Designing a minibinder against ribosomal protein eS7

The target is eS7, a protein of the small subunit of the eukaryotic ribosome.

Target sequence: MAIGSKIIKPGGSDPDDFEKSIAQALVELEANSDLKPYLRDLHITRAREIEFGSKKAVIIYVPIPQQKVFQKIQIILVRELEKKFSGKHVVVIAERKILPKPTRKARNPLKQKRPRSRTLTAVYDAILEDLVFPAEIVGKRIRVKLDGSQLVKVHLDKNQQTTIEHKVDTFTSVYKKLTGRDVTFEFPDNYLNV

The site spans two helical stretches, one carrying I75, I76, R79, E82 and K83 and the other running from N159 to K167, along with the strand residues K55 and H89. The binder is a helical protein of 93 residues.

Starting binder sequence: ALIELLRRVLTPTEIEAVKKAAKRIKRMKRITPLQYLMEFLKALVPILIEAVKPHKKLQKKIKKLIKKIKKKKTTPKEVIKEIKEILKEVIKN

This is the structural model for those sequences.
Amino acid sequence: MAIGSKIIKPGGSDPDDFEKSIAQALVELEANSDLKPYLRDLHITRAREIEFGSKKAVIIYVPIPQQKVFQKIQIILVRELEKKFSGKHVVVIAERKILPKPTRKARNPLKQKRPRSRTLTAVYDAILEDLVFPAEIVGKRIRVKLDGSQLVKVHLDKNQQTTIEHKVDTFTSVYKKLTGRDVTFEFPDNYLNV
Amino acid sequence: ALIELLRRVLTPTEIEAVKKAAKRIKRMKRITPLQYLMEFLKALVPILIEAVKPHKKLQKKIKKLIKKIKKKKTTPKEVIKEIKEILKEVIKN
């Protein structure tokens, strides 16, 4: 099975060597696991590796129309990929576009209005939700420091604590790399669901 | 024993998850050794669900074990025995 069916980059560019290795792993998983009926029609849009401290993380971008199908198998998929790429945490994020805010000079009355889902804030919130899947965000607090920078404190559902708490440093580093914002994660007691 | 079986079945990432949970539970206030062991076993079982996911029969056993632990109808010794049996079956395949 050709790797070209498992990775289709925006704009049609060729995948790099790392992306080819991820696509090859997906081909092998389709052939050698119970994921075949799910993976048969799925593809990723790109993949990226980042380093933080002594660890590496793999970011896999998926098409938004396929995100729900990926989420059905994501726990198994991530487990199998982490077996193949030992020592690396794998995260899955939907590929999203951020449209610039219109200015008075650049406004074109014939263009459709920018949807809220493509604003900076909406995309950054969606990335955060994607990072922590299958955990759910139950609350978020934003603190603006004196220099204008933001610290985001994310409260996660405690039901998933044991399965994801080892990855929270990875989530912090990936979010910082992708958005430039600082984030911390907590698992509060079930006193208040916000 | 149990730790050697876990190392043969779990991925390095899942071992990280087990170690992180063990640290968190050890830092709980006023926990007895028996309470520590049961809390550790409670944390271990959800991690095992994904390791046994290809084996539907073993998944059912794990889910039954979770119910027994939540209803407090079992002991740490019984939980360890059942987990060892499940891990040995995974290794056999």
């Amino acid at each position: 099975m050709a790797i070209g069916s498992k990775i289709i980059k925006p704009g049609g560019s060729d995948p790099d060597d790392f992306e080819k290795s991820i696509a090859q792993a997906l081909v092998e998983l389709e052939a050698n696991s119970d994921l075949k009926p799910y993976l048969r029609d799925l593809h990723i849009t790109r993949a990226r590796e980042i380093e933080f401290g002594s660890k590496k993380a793999v970011i896999i971008y998926v098409p938004i129309p396929q995100q729900k199908v990926f989420q059905k198998i994501q726990i198994i998929l991530v487990r199998e990929l982490e077996k193949k790429f030992s020592g690396k945490h794998v995260v899955v994020i939907a590929e999203r576009k951020i449209l610039p805010k219109p200015t008075r000079k650049a406004r074109n009355p014939l263009k459709q209005k920018r949807p809220r889902s493509r604003t900076l804030t909406a995309v950054y919130d969606a990335i955060l939700e994607d990072l922590v899947f299958p955990a759910e965000i139950v609350g978020k607090r934003i603190r603006v420091k004196l220099d204008g920078s933001q610290l985001v404190k994310v409260h996660l559902d405690k039901n998933q604590q044991t399965t994801i708490e080892h990855k929270v440093d990875t989530f912090t580093s990936v979010y910082k790399k992708l958005t430039g914002r600082d984030v911390t994660f907590e698992f509060p007691d079930n006193y208040l669901n916000v | 024993a149990l730790i050697e079986l876990l190392r043969r079945v779990l991925t390095p990432t899942e071992i990280e998850a087990v170690k992180k949970a063990a640290k968190r539970i050890k830092r709980m206030k006023r926990i007895t050794p028996l309470q520590y062991l049961m809390e550790f076993l409670k944390a271990l079982v959800p991690i095992l669900i994904e390791a046994v996911k290809p084996h539907k029969k073993l998944q059912k056993k794990i889910k039954k074990l979770i119910k027994k632990i939540k209803k407090k109808k079992t002991t740490p010794k019984e939980v360890i025995k059942e987990i060892k049996e499940i891990l040995k079956e995974v290794i056999k395949n």

Every structure and outcome here comes from computation, and none from measurement.

At the outset, the binder's second helix makes most of the contacts. Its E14, E16 and R24 form salt bridges with the target's R79, K55 and E165 respectively, while T13, A17 and K20 lie against the same face. Binder T11, E50 and K53 complete the interface. Each design alters the template, meaning the best binder so far, and is compared with it. Substitutions are always in the binder.

E50F, in the third helix, leaves predicted binding about the same. The glutamate rests against target I75, and the phenylalanine keeps that contact while also reaching T163. A ring seems a natural partner for isoleucine, but the added contact brings no clear benefit, and the template stays.

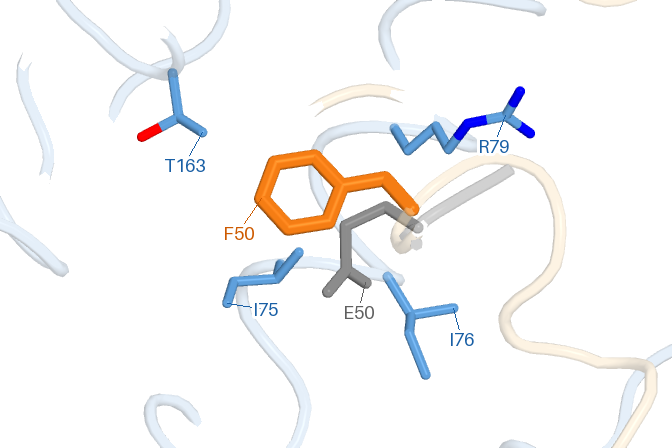
E50F near target I75 and T163, with the old side chain gray, the new one orange and target residues blue. Each close-up shows one of several predicted models, with close polar atoms joined by dashes; the discussion ignores those that don't recur across predictions.

P54K, in the loop after that helix, is also predicted to make little difference. The proline only grazes target D34, and the lysine finds no lasting partner, so this position probably lies outside the working interface.

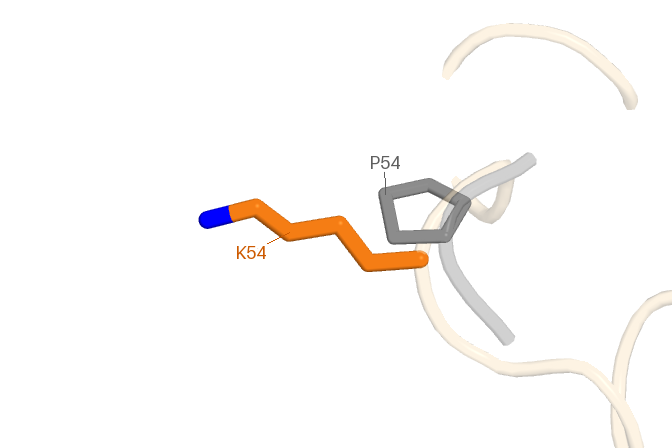
P54K, with no target residue close enough to be drawn.

Together, E14N and A17H in the second helix are predicted to weaken binding greatly. In the template, E14 pairs with target R79 and A17 sits against H166; the variant has no reliable placement on the target. Asparagine gives up the charge and histidine may crowd its neighbor, but the two effects cannot be separated.

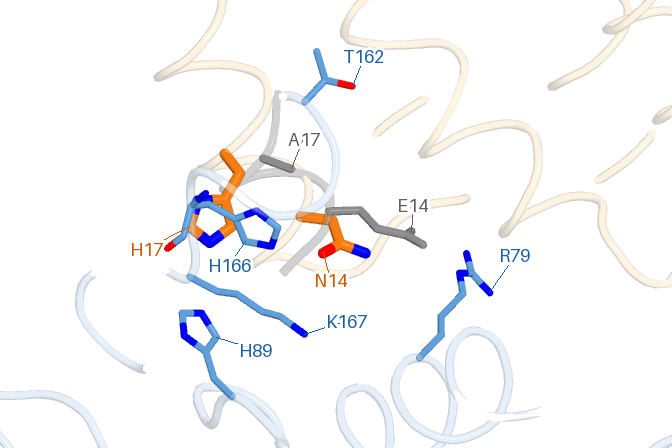
E14N and A17H laid onto the template's pose, near target R79 and H166.

A design combining T13S and A17S is predicted to bind far more weakly, with no convincing bound arrangement. Binder T13 had packed against and hydrogen-bonded to target E82. Serine removes a methyl group there and puts a polar hydroxyl at position 17, beside target H166. This pair alone cannot tell us which matters.

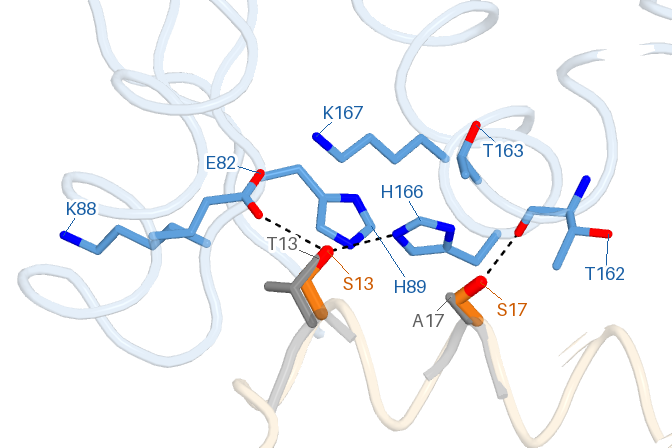
T13S and A17S, with target E82, H89 and H166.

T13Y by itself is predicted to weaken binding sharply. The threonine's hydrogen bond to target E82 comes from a short side chain, whereas tyrosine holds its hydroxyl at the far end of a ring. No dependable pose emerges, plausibly because that ring has no room.

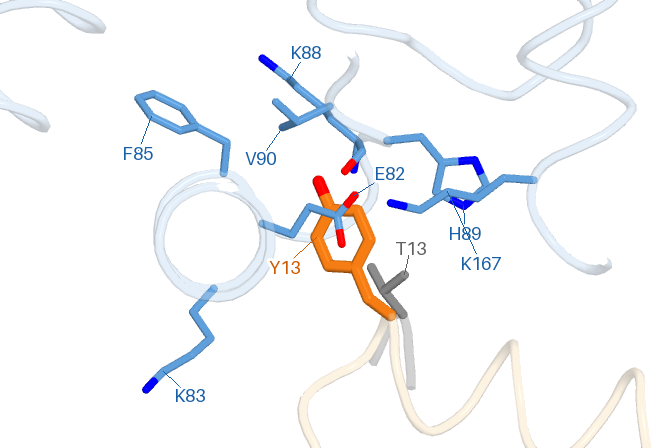
T13Y laid onto the template's pose, near target E82, K88 and H89.

With T11W, in the loop before the second helix, predicted binding is again much weaker. Threonine nestles against target R79 and K83. Tryptophan can stack on such long basic side chains, but here the binder cannot be placed with confidence, suggesting that the indole is too bulky.

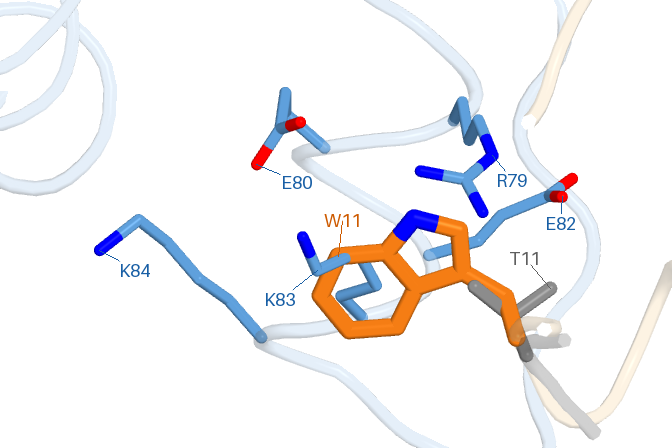
T11W laid onto the template's pose, beside target R79 and K83.

R24H, farther along the second helix, is predicted to weaken binding severely. The arginine lies against target Q161 and forms a salt bridge with E165. Histidine is shorter and mostly uncharged, so it probably cannot sustain that bridge, and the pose becomes uncertain.

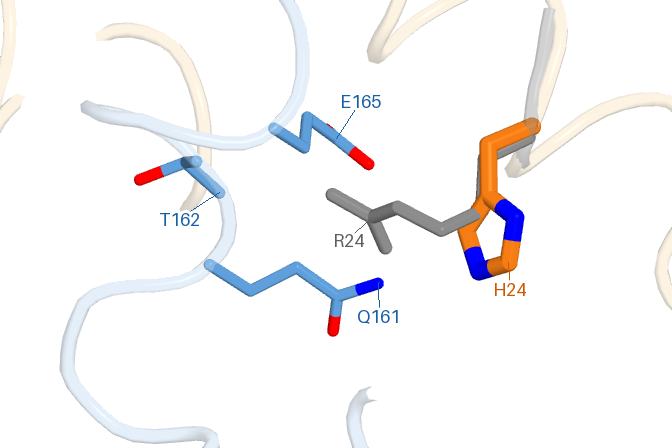
R24H laid onto the template's pose, facing target Q161, T162 and E165.

The E50V design is predicted to bind more tightly. Valine retains the contact with target I75 and also touches R79. A compact nonpolar group may suit this surface better than a carboxylate, although the earlier phenylalanine shows that being hydrophobic is not enough. This design becomes the template.

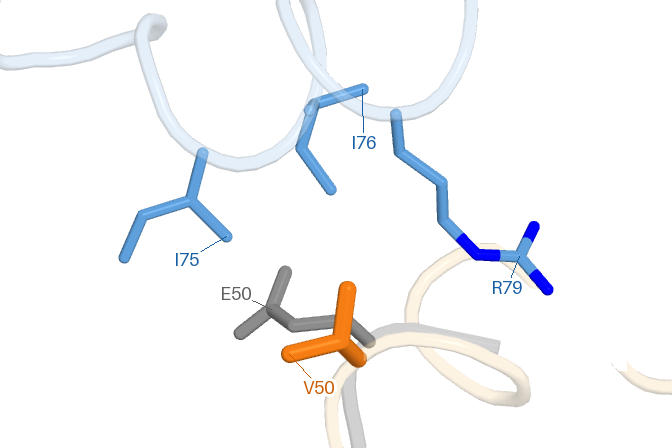
E50V beside target I75, I76 and R79.

T11Q leaves predicted binding essentially unchanged. Glutamine preserves the packing on target R79 and K83 and adds a hydrogen bond to the R79 backbone, while the backbone of binder T13 gains one to H166. The position evidently accepts a flexible polar side chain, but the new bonds bring no clear gain, and T11 stays.

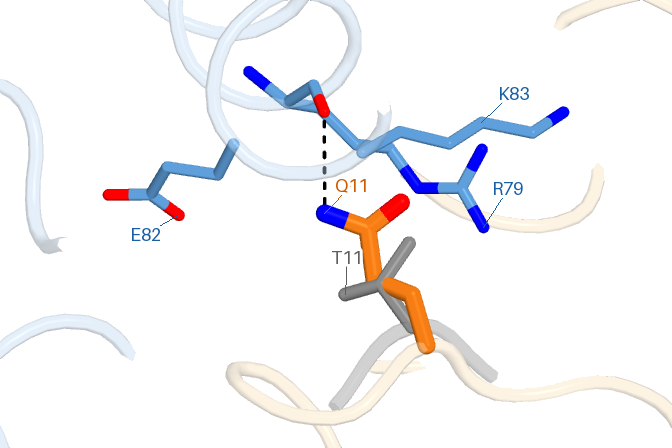
T11Q with target R79, E82 and K83.

P46K, in the third helix, is predicted to strengthen binding. Proline only brushes target T162 and T163, whereas lysine packs against T162. Two hydrogen bonds appear elsewhere, from the backbone of binder V9 to target R79 and from binder R24 to target T162. Removing a proline may let the helix settle more closely, so the benefit need not come from the charge. K46 joins V50 in the template.

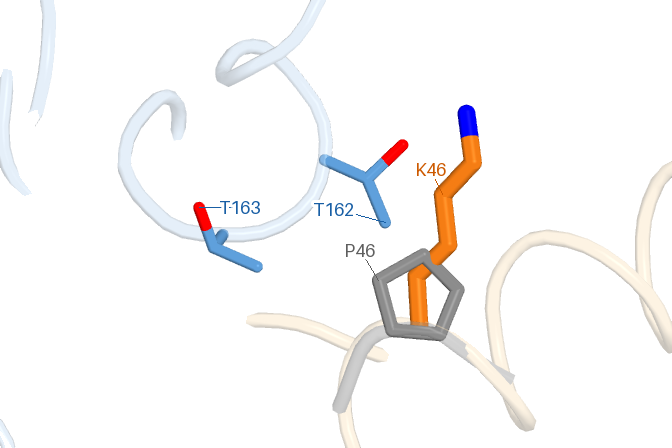
P46K next to target T162 and T163.

For K53L, in the loop beyond the third helix, the prediction is about level with the template. Leucine lies against target I76 just as lysine does, perhaps because the lysine's hydrocarbon stem already supplies similar packing. The substitution is not kept.

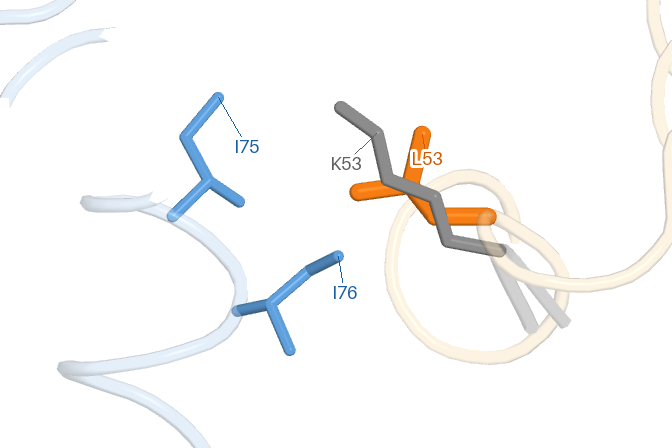
K53L beside target I75 and I76.

E14I is predicted to bind much more weakly, and no trustworthy pose remains. Isoleucine cannot replace the glutamate's salt bridge with target R79. Since this substitution stands alone, it points to the importance of that charge pair, consistent with the earlier design containing E14N.

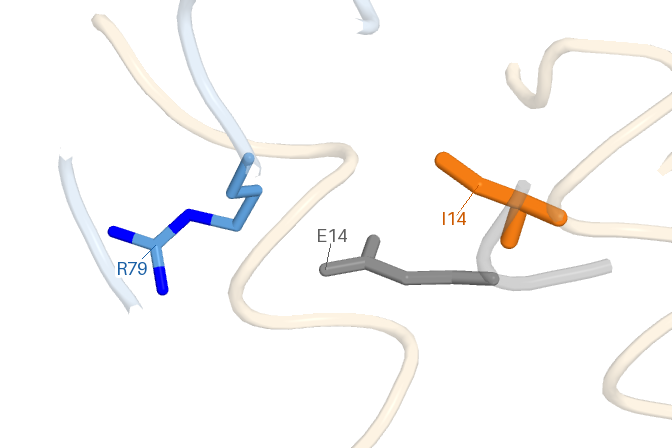
E14I opposite target R79.

R24V likewise is predicted to weaken binding greatly. In this template the arginine packs on target Q161 and E165, hydrogen-bonds to T162 and forms its salt bridge with E165. Valine has neither the reach nor the charge and, as with histidine, the binder has no well-defined placement.

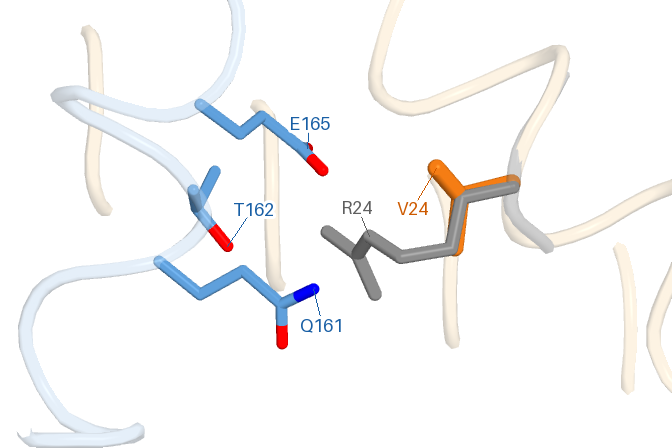
R24V laid onto the template's pose, near target Q161, T162 and E165.

I47F, in the third helix, is predicted to weaken binding. Isoleucine contacts target T162, and phenylalanine touches both T162 and T163. The contacts do not explain the loss, though the ring may fit less comfortably.

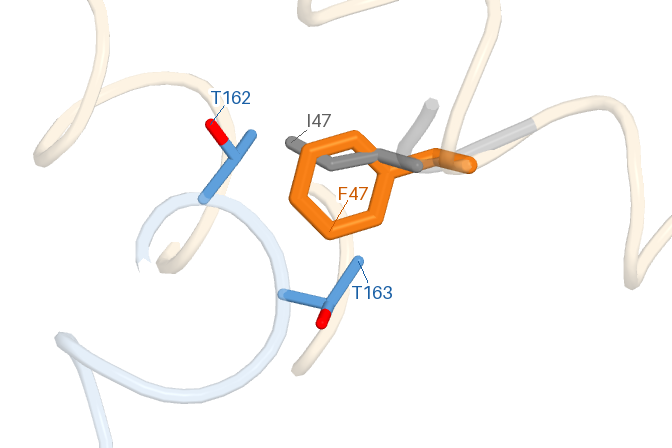
I47F against target T162 and T163.

T13S on its own has little predicted effect on binding. Where the template's threonine packs on target E82, serine hydrogen-bonds to E82 and H166, with a further backbone bond to H166. This casts suspicion on A17S in the earlier pair, although the template has changed since then. T13 is retained.

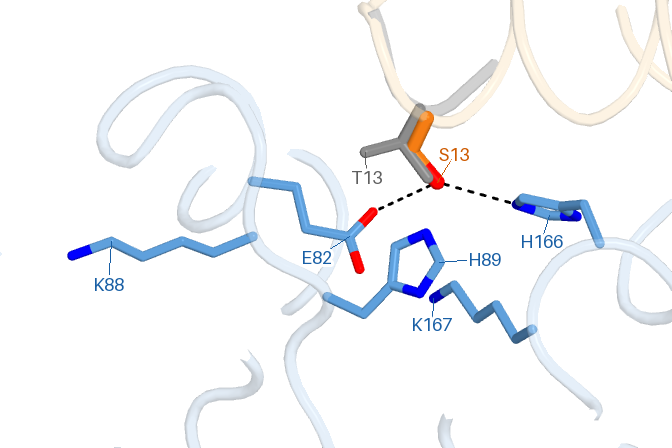
T13S with target E82, H89 and H166.

Combining V50F with K53L is predicted to strengthen binding. In this template valine touches only target I75; phenylalanine packs on I75 and T163, and its backbone hydrogen-bonds to R79. Leucine extends the lysine's contact with I76 to include I75. Neither F50 nor L53 helped singly on earlier templates, so they may work together over the two isoleucines, or depend on K46. Both are carried forward.

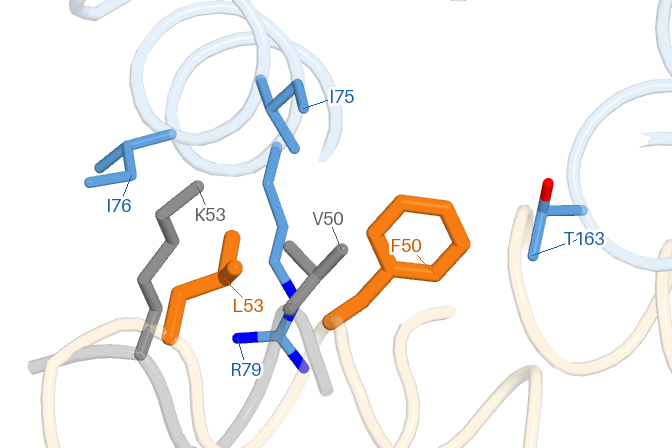
V50F and K53L around target I75, I76, R79 and T163.

That design is the best overall. It differs from the start by P46K, E50F and K53L, has a confidently modelled interface, and is predicted to bind far more tightly.

Final binder sequence: ALIELLRRVLTPTEIEAVKKAAKRIKRMKRITPLQYLMEFLKALVKILIFAVLPHKKLQKKIKKLIKKIKKKKTTPKEVIKEIKEILKEVIKN

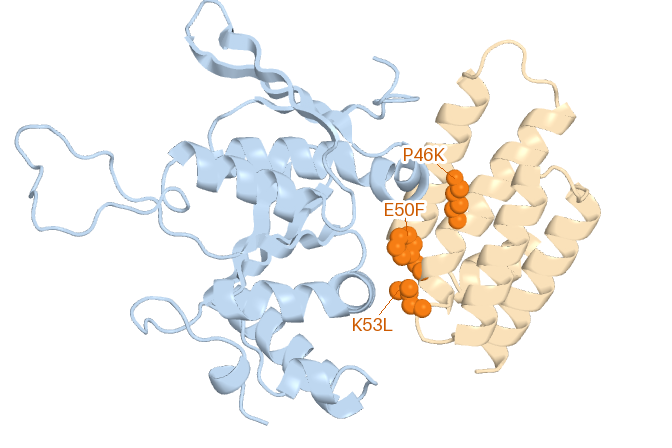
The whole final complex, with the target pale blue, the binder pale orange and side chains that differ from the start as orange spheres.

For this target, the predictions favor keeping two charged anchors on the binder: an acid at 14 for target R79 and a long basic side chain at 24 for target E165. Binder E16 and K20 also keep their contacts, though neither was varied. Position 13 suits a small hydroxyl residue beside target E82, position 11 takes threonine or glutamine, and 17 is probably best left as alanine against target H166.

The predicted gains lie in and just after the third helix, with lysine in place of proline at 46, near target T162, and phenylalanine at 50 together with leucine at 53 over target I75 and I76. The predictions argue against removing either anchor's charge or placing large aromatic rings at 11, 13 or 47, even where a ring touches more of the target.